The binder, an antibody Fv, covers a face of the molybdopterin synthase sulfur carrier subunit made of several strands, their neighbouring loops and the C-terminal tail. The surface mixes hydrophobic side chains with polar and charged ones.

Target sequence: MSGTVNVKILFFAKAREIFGKSVDYLEVETPITHKNLLEIIVNHYSLNQLRNQIILSINQDFLEPGDQILTLKPGDELAVIPPLSGG

Starting design: VH: EVQLVESGGGLVQPGRSLRLSCAASGFTSSYSVDHWARQVPGKGLEWVSGIDTILKRIEYADSVKGRFAMSRDNAKNSLYLEMNSLRTEDTALYYCAKLYVTVKSETLYIGSVWGQGTTVTVSS VL: DIQMTQSPSSLSASVGDRVTITCRASQSVYKELSWYQQKPGKAPKLLINSASTLQSGVPPWFSGSGSGTDFTLTISSLQPEDFATYYCQQRDAAPWTFGQGTKVEIK

Every structure here is predicted, and every binding outcome is computed from those structures rather than measured. Numbering runs sequentially along each chain. Binder residues are marked heavy or light, and all others belong to the target.

If the binder is given heavy S32I/I110D and light R91K, it is predicted to bind far worse than the starting design. Heavy Ile110 rests against Leu84 in the target's tail, while aspartate only grazes it and is a poor partner for a hydrocarbon side chain. Light Lys91 loses the arginine's hydrogen bond to the Leu84 backbone, and heavy Ile32 makes no stable contact. A weaker hold on the tail may explain the drop.

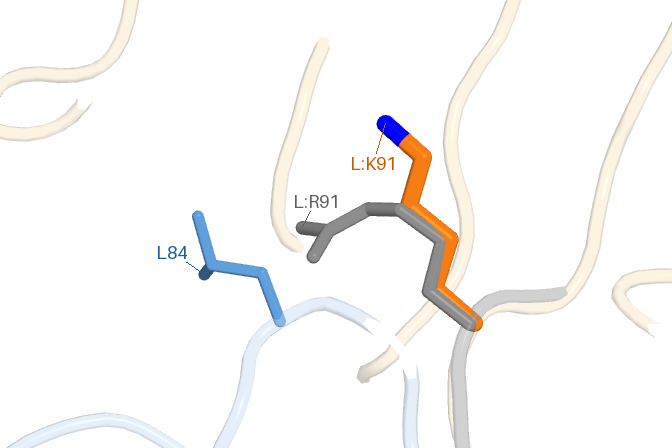
Light R91K near target Leu84, with the old binder laid onto the new pose, the old side chain gray, the new one orange and the target blue. In every panel, a dashed line is a polar contact in that particular model; a bond that most other predictions lack is treated as absent in the text.

Heavy Y31F/V103L/L108F: predicted binding is far down against the starting design. The variant cannot be placed reliably, so only the old contacts offer clues. Heavy Tyr31 lies against Ile55, Phe62, Pro83 and Leu84 and hydrogen-bonds to the Leu84 backbone, but phenylalanine lacks the hydroxyl for that bond. Heavy Val103 and Leu108 both touch Phe12, and enlarging them together may crowd it.

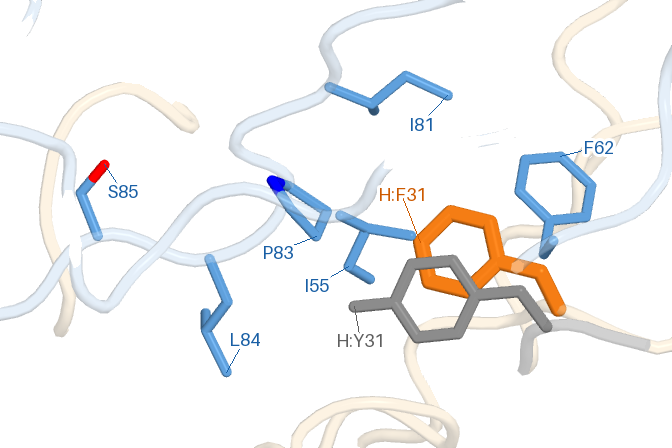
Heavy Y31F with target Ile55, Phe62, Pro83 and Leu84.

The heavy R57P/L99M/Y100L variant loses predicted affinity. Heavy Met99 only brushes Leu84, where leucine made firm contact. Heavy Pro57 and Leu100 give up the faint tail contacts of the residues they replace. Again the tail seems less well held, despite a new salt bridge from light Asp92 to Lys14.

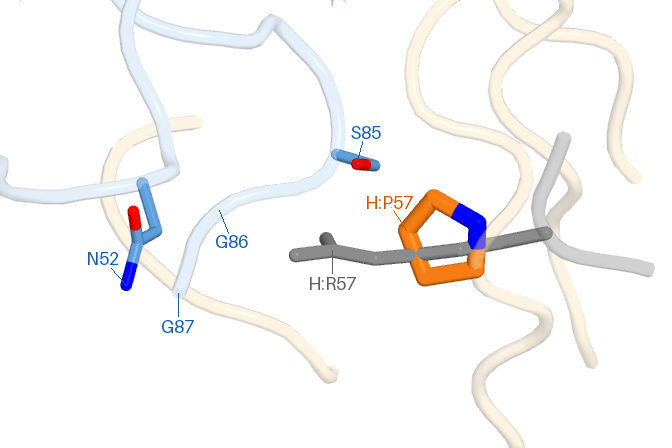
Heavy R57P with target Ser85, Gly86 and Gly87.

Carrying heavy I54Y/K56R/E106D, the binder is predicted to bind worse than the starting design. The salt bridges survive, from heavy Arg56 to Glu64 and from heavy Asp106 to Lys8, though the shorter acid no longer lies along Lys8. Heavy Tyr54 keeps Ile55, reaches Pro65 and hydrogen-bonds to His34 and the Leu56 backbone, but abandons the isoleucine's contacts with Phe62, Leu63 and Glu64. The new bonds may not repay the lost packing.

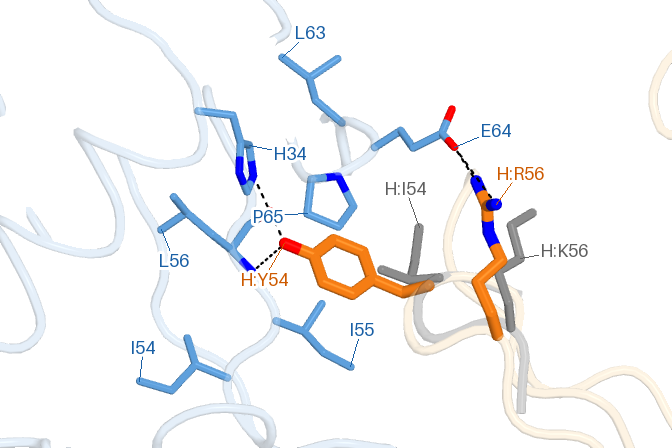
Heavy I54Y/K56R with target His34, Ile55, Leu56, Glu64 and Pro65.

Introducing heavy S32I/L55I/Y100W lowers predicted affinity. Heavy Leu55 spans target Ile55 and Pro83, whereas isoleucine, branched nearer the backbone, keeps only target Ile55. Neither heavy Ile32 nor Trp100 finds a lasting contact, so their added bulk appears to buy nothing.

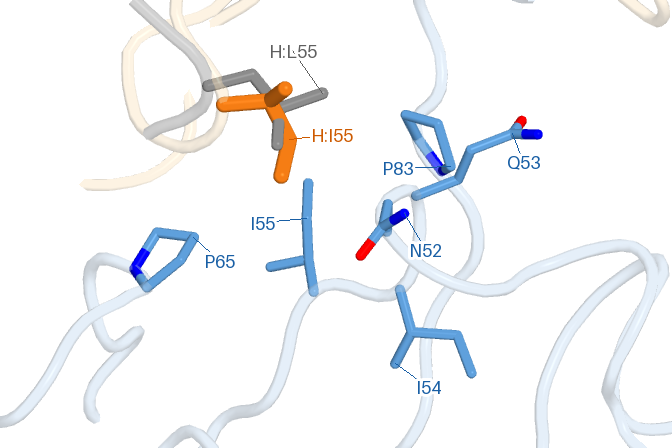
Heavy L55I with target Ile55, Pro65 and Pro83.

With heavy S29L/Y31M, the binder is expected to bind far worse, and its position becomes uncertain. Heavy Ser29 only skims Phe62, so the more probable cause is the loss of heavy Tyr31. Methionine supplies neither its flat ring nor its hydroxyl.

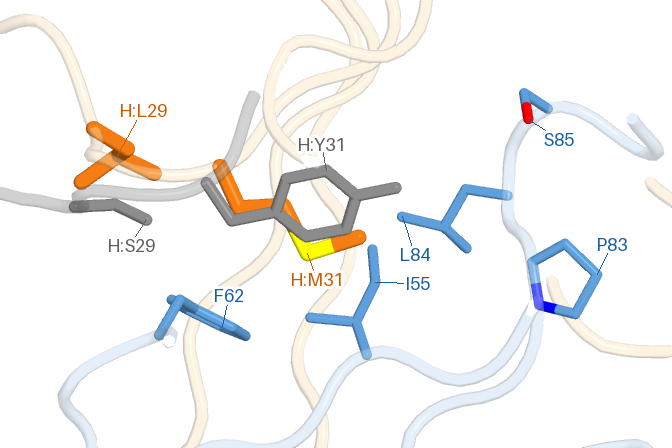
Heavy S29L/Y31M with target Ile55, Phe62 and Leu84.

Heavy V101W/V103L/L108V: computed binding falls far below the starting design. The binder shifts on the target. Heavy Trp101 keeps Phe62 but trades Leu84 for Pro83, heavy Leu103 moves from Phe12 to Phe62 and Ile81, and the smaller heavy Val108 loses Ile81. Heavy Tyr31 also lets go of Leu84, hydrogen bond included. The bulky tryptophan may be displacing the tail, though it is not tested alone.

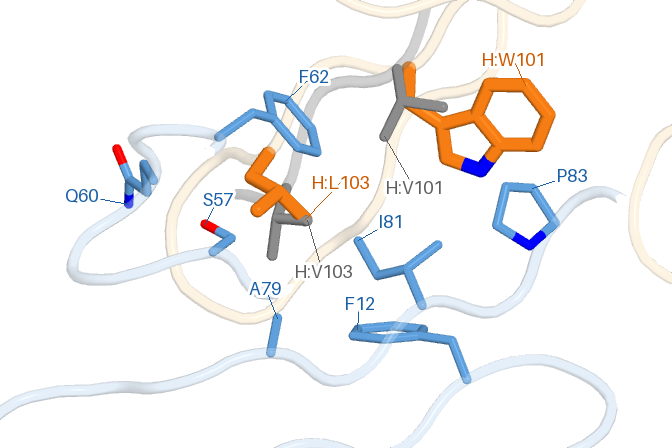
Heavy V101W/V103L with target Phe12, Phe62, Ile81 and Pro83.

The heavy R57M/V103D/I110L variant suffers a large predicted loss of affinity. No dependable pose emerges. Aspartate at heavy 103 would put a charge beside Phe12, which is plausibly costly. The other mutations alter side chains near the tail and may contribute.

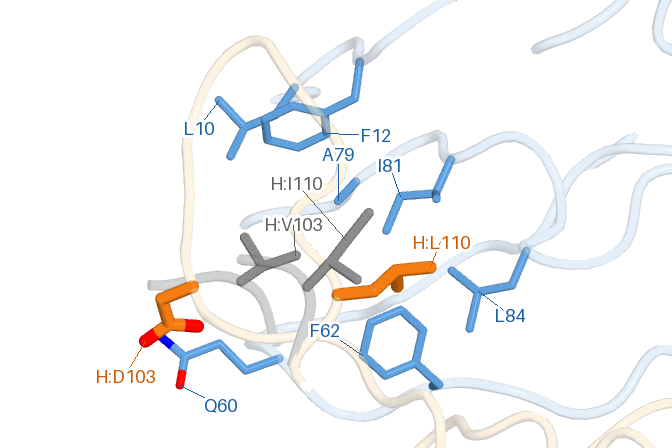
Heavy V103D/I110L laid onto the earlier design's pose, with target Phe12, Phe62 and Leu84.

Carrying heavy S32Y/D52M/I110Y, the binder is predicted to bind far worse. This complex is also too uncertain to read. Methionine cannot reproduce the hydrogen bond from heavy Asp52 to Ser85, and two new tyrosines may overfill the space around Leu84.

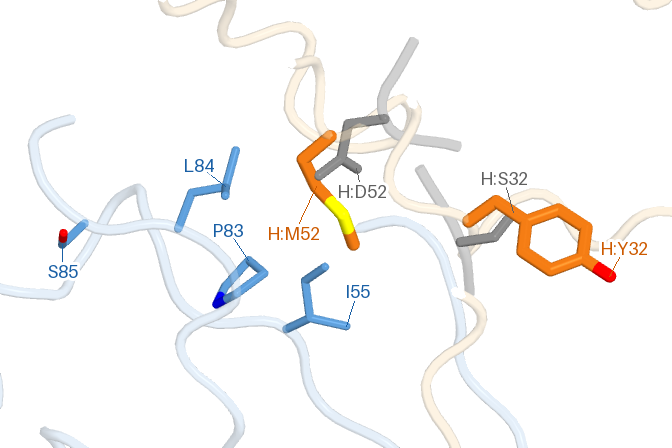
Heavy S32Y/D52M with target Leu84 and Ser85.

Introducing heavy V103I/S112G raises predicted affinity. Heavy Val103 touched Phe12 and made a backbone hydrogen bond to Gln60, while the slightly larger isoleucine settles against Phe62 instead. Heavy 112 has no persistent target contact before or after, although glycine could change how the loop bends. The contacts do not clearly explain the gain. Both mutations carry forward as the best design so far.

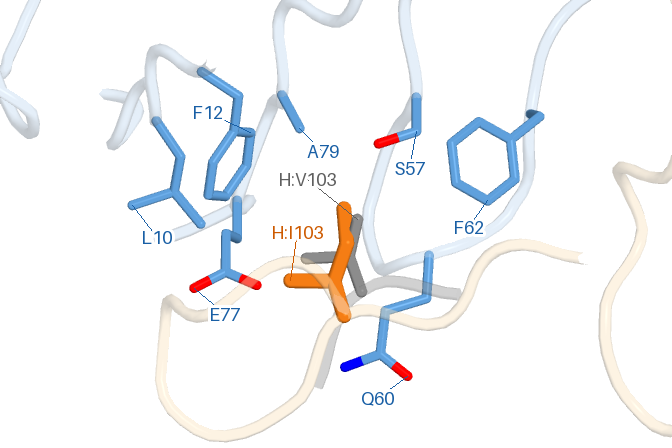
Heavy V103I with target Phe12, Gln60 and Phe62.

Given heavy T107Q/L108K, the binder is predicted to bind worse than the best design so far. Heavy Gln107 stays at the edge of Phe12, like the threonine before it. Heavy Lys108 still lies against that ring but brings a charge to a hydrophobic spot, which may be the cost. Heavy Tyr31 and Val101 also lose Ile81, while heavy Ile103 gains it.

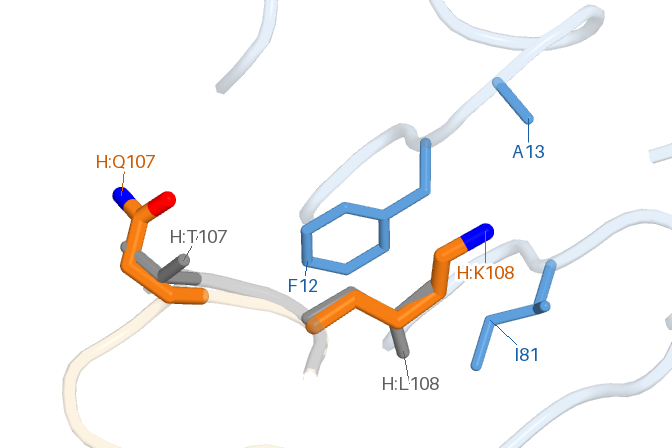
Heavy T107Q/L108K with target Phe12 and Ile81.

Heavy D52P/I103S/T107V: predicted binding is far down against the best design so far. The model finds no convincing placement. Proline removes the heavy Asp52 group that bonds to Ser85, and serine is probably too small and polar to replace heavy Ile103 against Phe62. Either could matter more than the peripheral change at heavy 107.

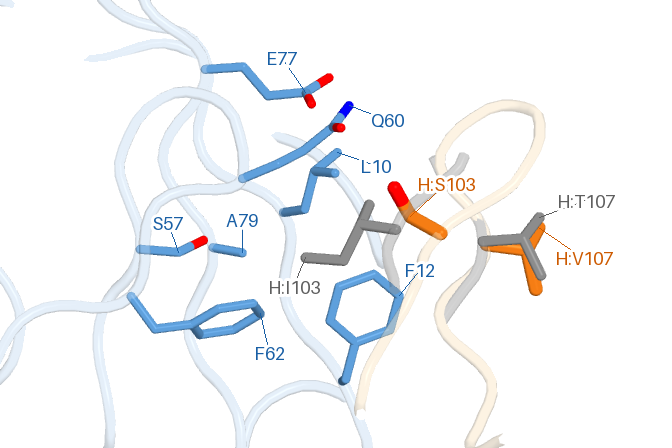
Heavy I103S/T107V laid onto the earlier design's pose, with target Phe12, Gln60 and Phe62.

The heavy Y31F/S32D/I54V variant loses much of its predicted affinity. Heavy Phe31 retains Ile55, Phe62 and Leu84, but loses Ile81 and the hydrogen bond to the Leu84 backbone. The shorter heavy Val54 no longer reaches Phe62 or Leu63, and heavy Asp32 adds no contact. Heavy Asp52 also releases Ser85. The result fits a role for the tyrosine hydroxyl in holding the tail, without isolating it.

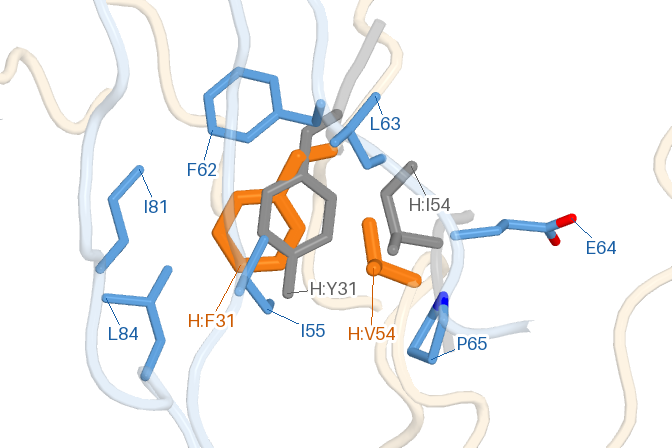
Heavy Y31F/I54V with target Ile55, Phe62, Leu63 and Leu84.

Carrying heavy V33I/V101Y/I110T, the binder is expected to bind about as well as the best design so far. Heavy Ile33 keeps the valine's contacts with Leu84 and Ser85. Heavy Tyr101 keeps Phe62, Ile81 and Leu84 and adds a hydrogen bond to the Pro82 backbone, so an aromatic ring can fit here. Heavy Thr110 largely withdraws from Leu84, and the gains and losses may cancel. These mutations are not kept.

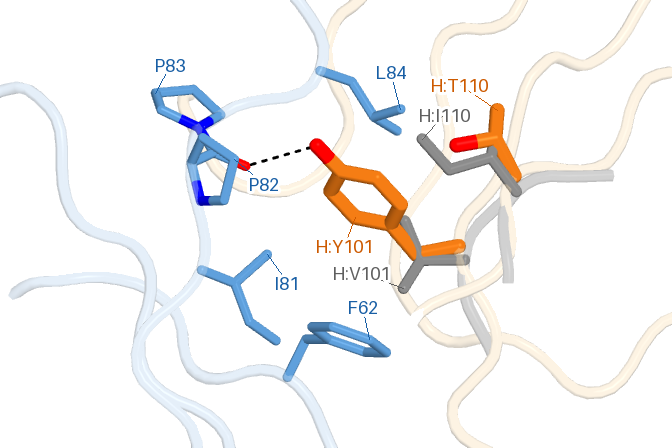
Heavy V101Y/I110T with target Phe62, Ile81, Pro82 and Leu84.

Introducing heavy L99F/V101A and light A93S increases computed affinity. Heavy Leu99 only grazes Leu84 in the best design so far, while phenylalanine presses against it. Heavy Ala101 gives up Ile81 but keeps Phe62 and Leu84, perhaps leaving room for the new ring. Light 93 stays off the target, although light Tyr30 now hydrogen-bonds to Glu17 and light Asp92 makes a backbone bond with Gly87. A better-enclosed tail is a plausible reason, and all three mutations carry forward.

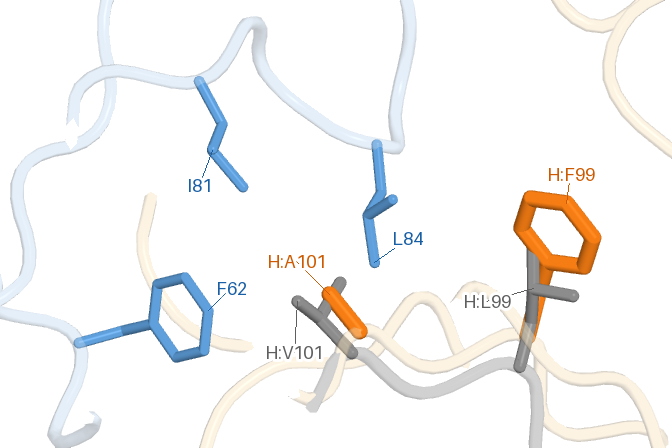
Heavy L99F/V101A with target Phe62, Ile81 and Leu84.

If the binder is given heavy I103F and light R91Y/D92E, it is predicted to bind better than the best design so far. Heavy Ile103 touches Gln60 and Phe62, while phenylalanine also reaches Phe12, Ser57, Ala79 and Ile81. Its broad ring appears to suit this largely hydrophobic patch. Light Tyr91 remains loosely associated with the tail, and light Glu92 preserves the backbone bond to Gly87. Heavy Ser105 and Arg57 gain hydrogen bonds to Gln60 and Gly86, respectively. The ring is the likeliest contributor, but the three mutations arrive, and are kept, together.

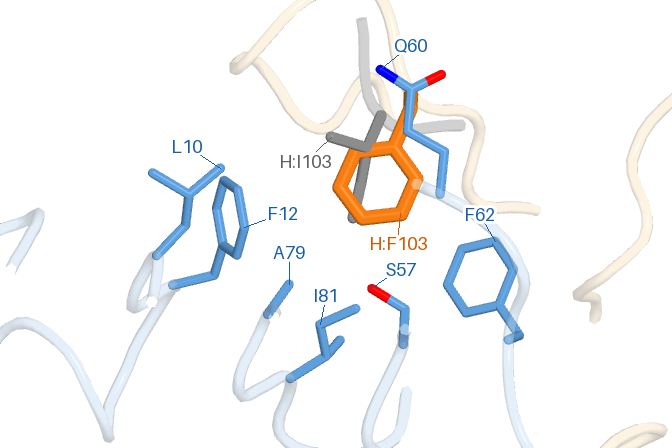
Heavy I103F with target Phe12, Ser57, Gln60, Phe62, Ala79 and Ile81.

Heavy F99I/F103L and light A94V: predicted binding is down against the best design so far. Heavy Ile99 falls away from Leu84, and heavy Leu103 retains only Phe12 and Gln60 from the ring's footprint. Light Val94 loses the alanine's faint touch on Ser85, and the heavy Ser105 bond to Gln60 disappears. Aliphatic side chains seem to fill these sites less well than the rings.

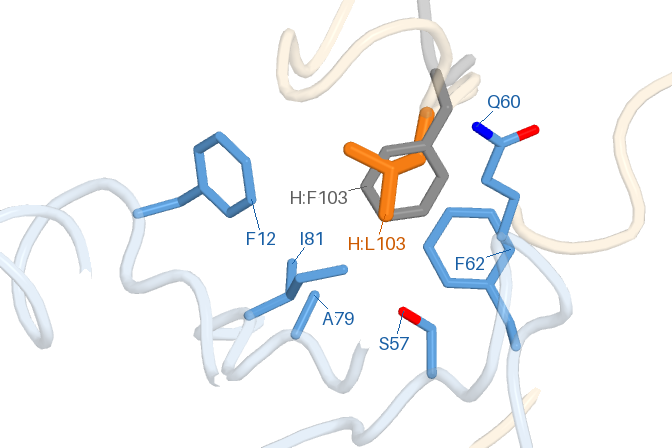
Heavy F103L with target Phe12, Gln60, Phe62 and Ile81.

The best design overall carries heavy L99F/V101A/V103F/S112G and light R91Y/D92E/A93S. It is predicted to bind far better than the start, with a confidently modelled interface.

Final design: VH: EVQLVESGGGLVQPGRSLRLSCAASGFTSSYSVDHWARQVPGKGLEWVSGIDTILKRIEYADSVKGRFAMSRDNAKNSLYLEMNSLRTEDTALYYCAKFYATFKSETLYIGGVWGQGTTVTVSS VL: DIQMTQSPSSLSASVGDRVTITCRASQSVYKELSWYQQKPGKAPKLLINSASTLQSGVPPWFSGSGSGTDFTLTISSLQPEDFATYYCQQYESAPWTFGQGTKVEIK

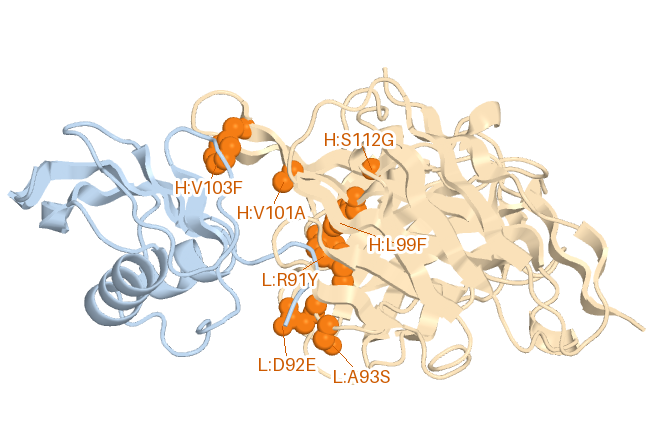
The whole final complex, with the target pale blue, the binder pale orange and side chains that differ from the start as orange spheres.

The predictions favor a binder that covers the hydrophobic face and holds the tail, though no mutation is tested alone. The patch around Phe12, Phe62 and Ile81 is best served by phenylalanine at heavy 103, with leucine at heavy 108. Leu84 suits a nonpolar surround of heavy Val33, Phe99 and Ile110, while heavy 101 can be as small as alanine. Heavy Tyr31 supplies both a ring and a hydrogen bond to the Leu84 backbone, and heavy Ile54 and Leu55 cover target Ile55.

Polar partners belong at the margins: heavy Asp52 and Arg57 at Ser85, heavy Lys56 opposite Glu64, and heavy Glu106 opposite Lys8. The predictions argue against replacing heavy Tyr31, Asp52 or Ile54, putting charge at heavy 103, 108 or 110, shrinking heavy 103, enlarging heavy Ser32, or placing tryptophan at heavy 101.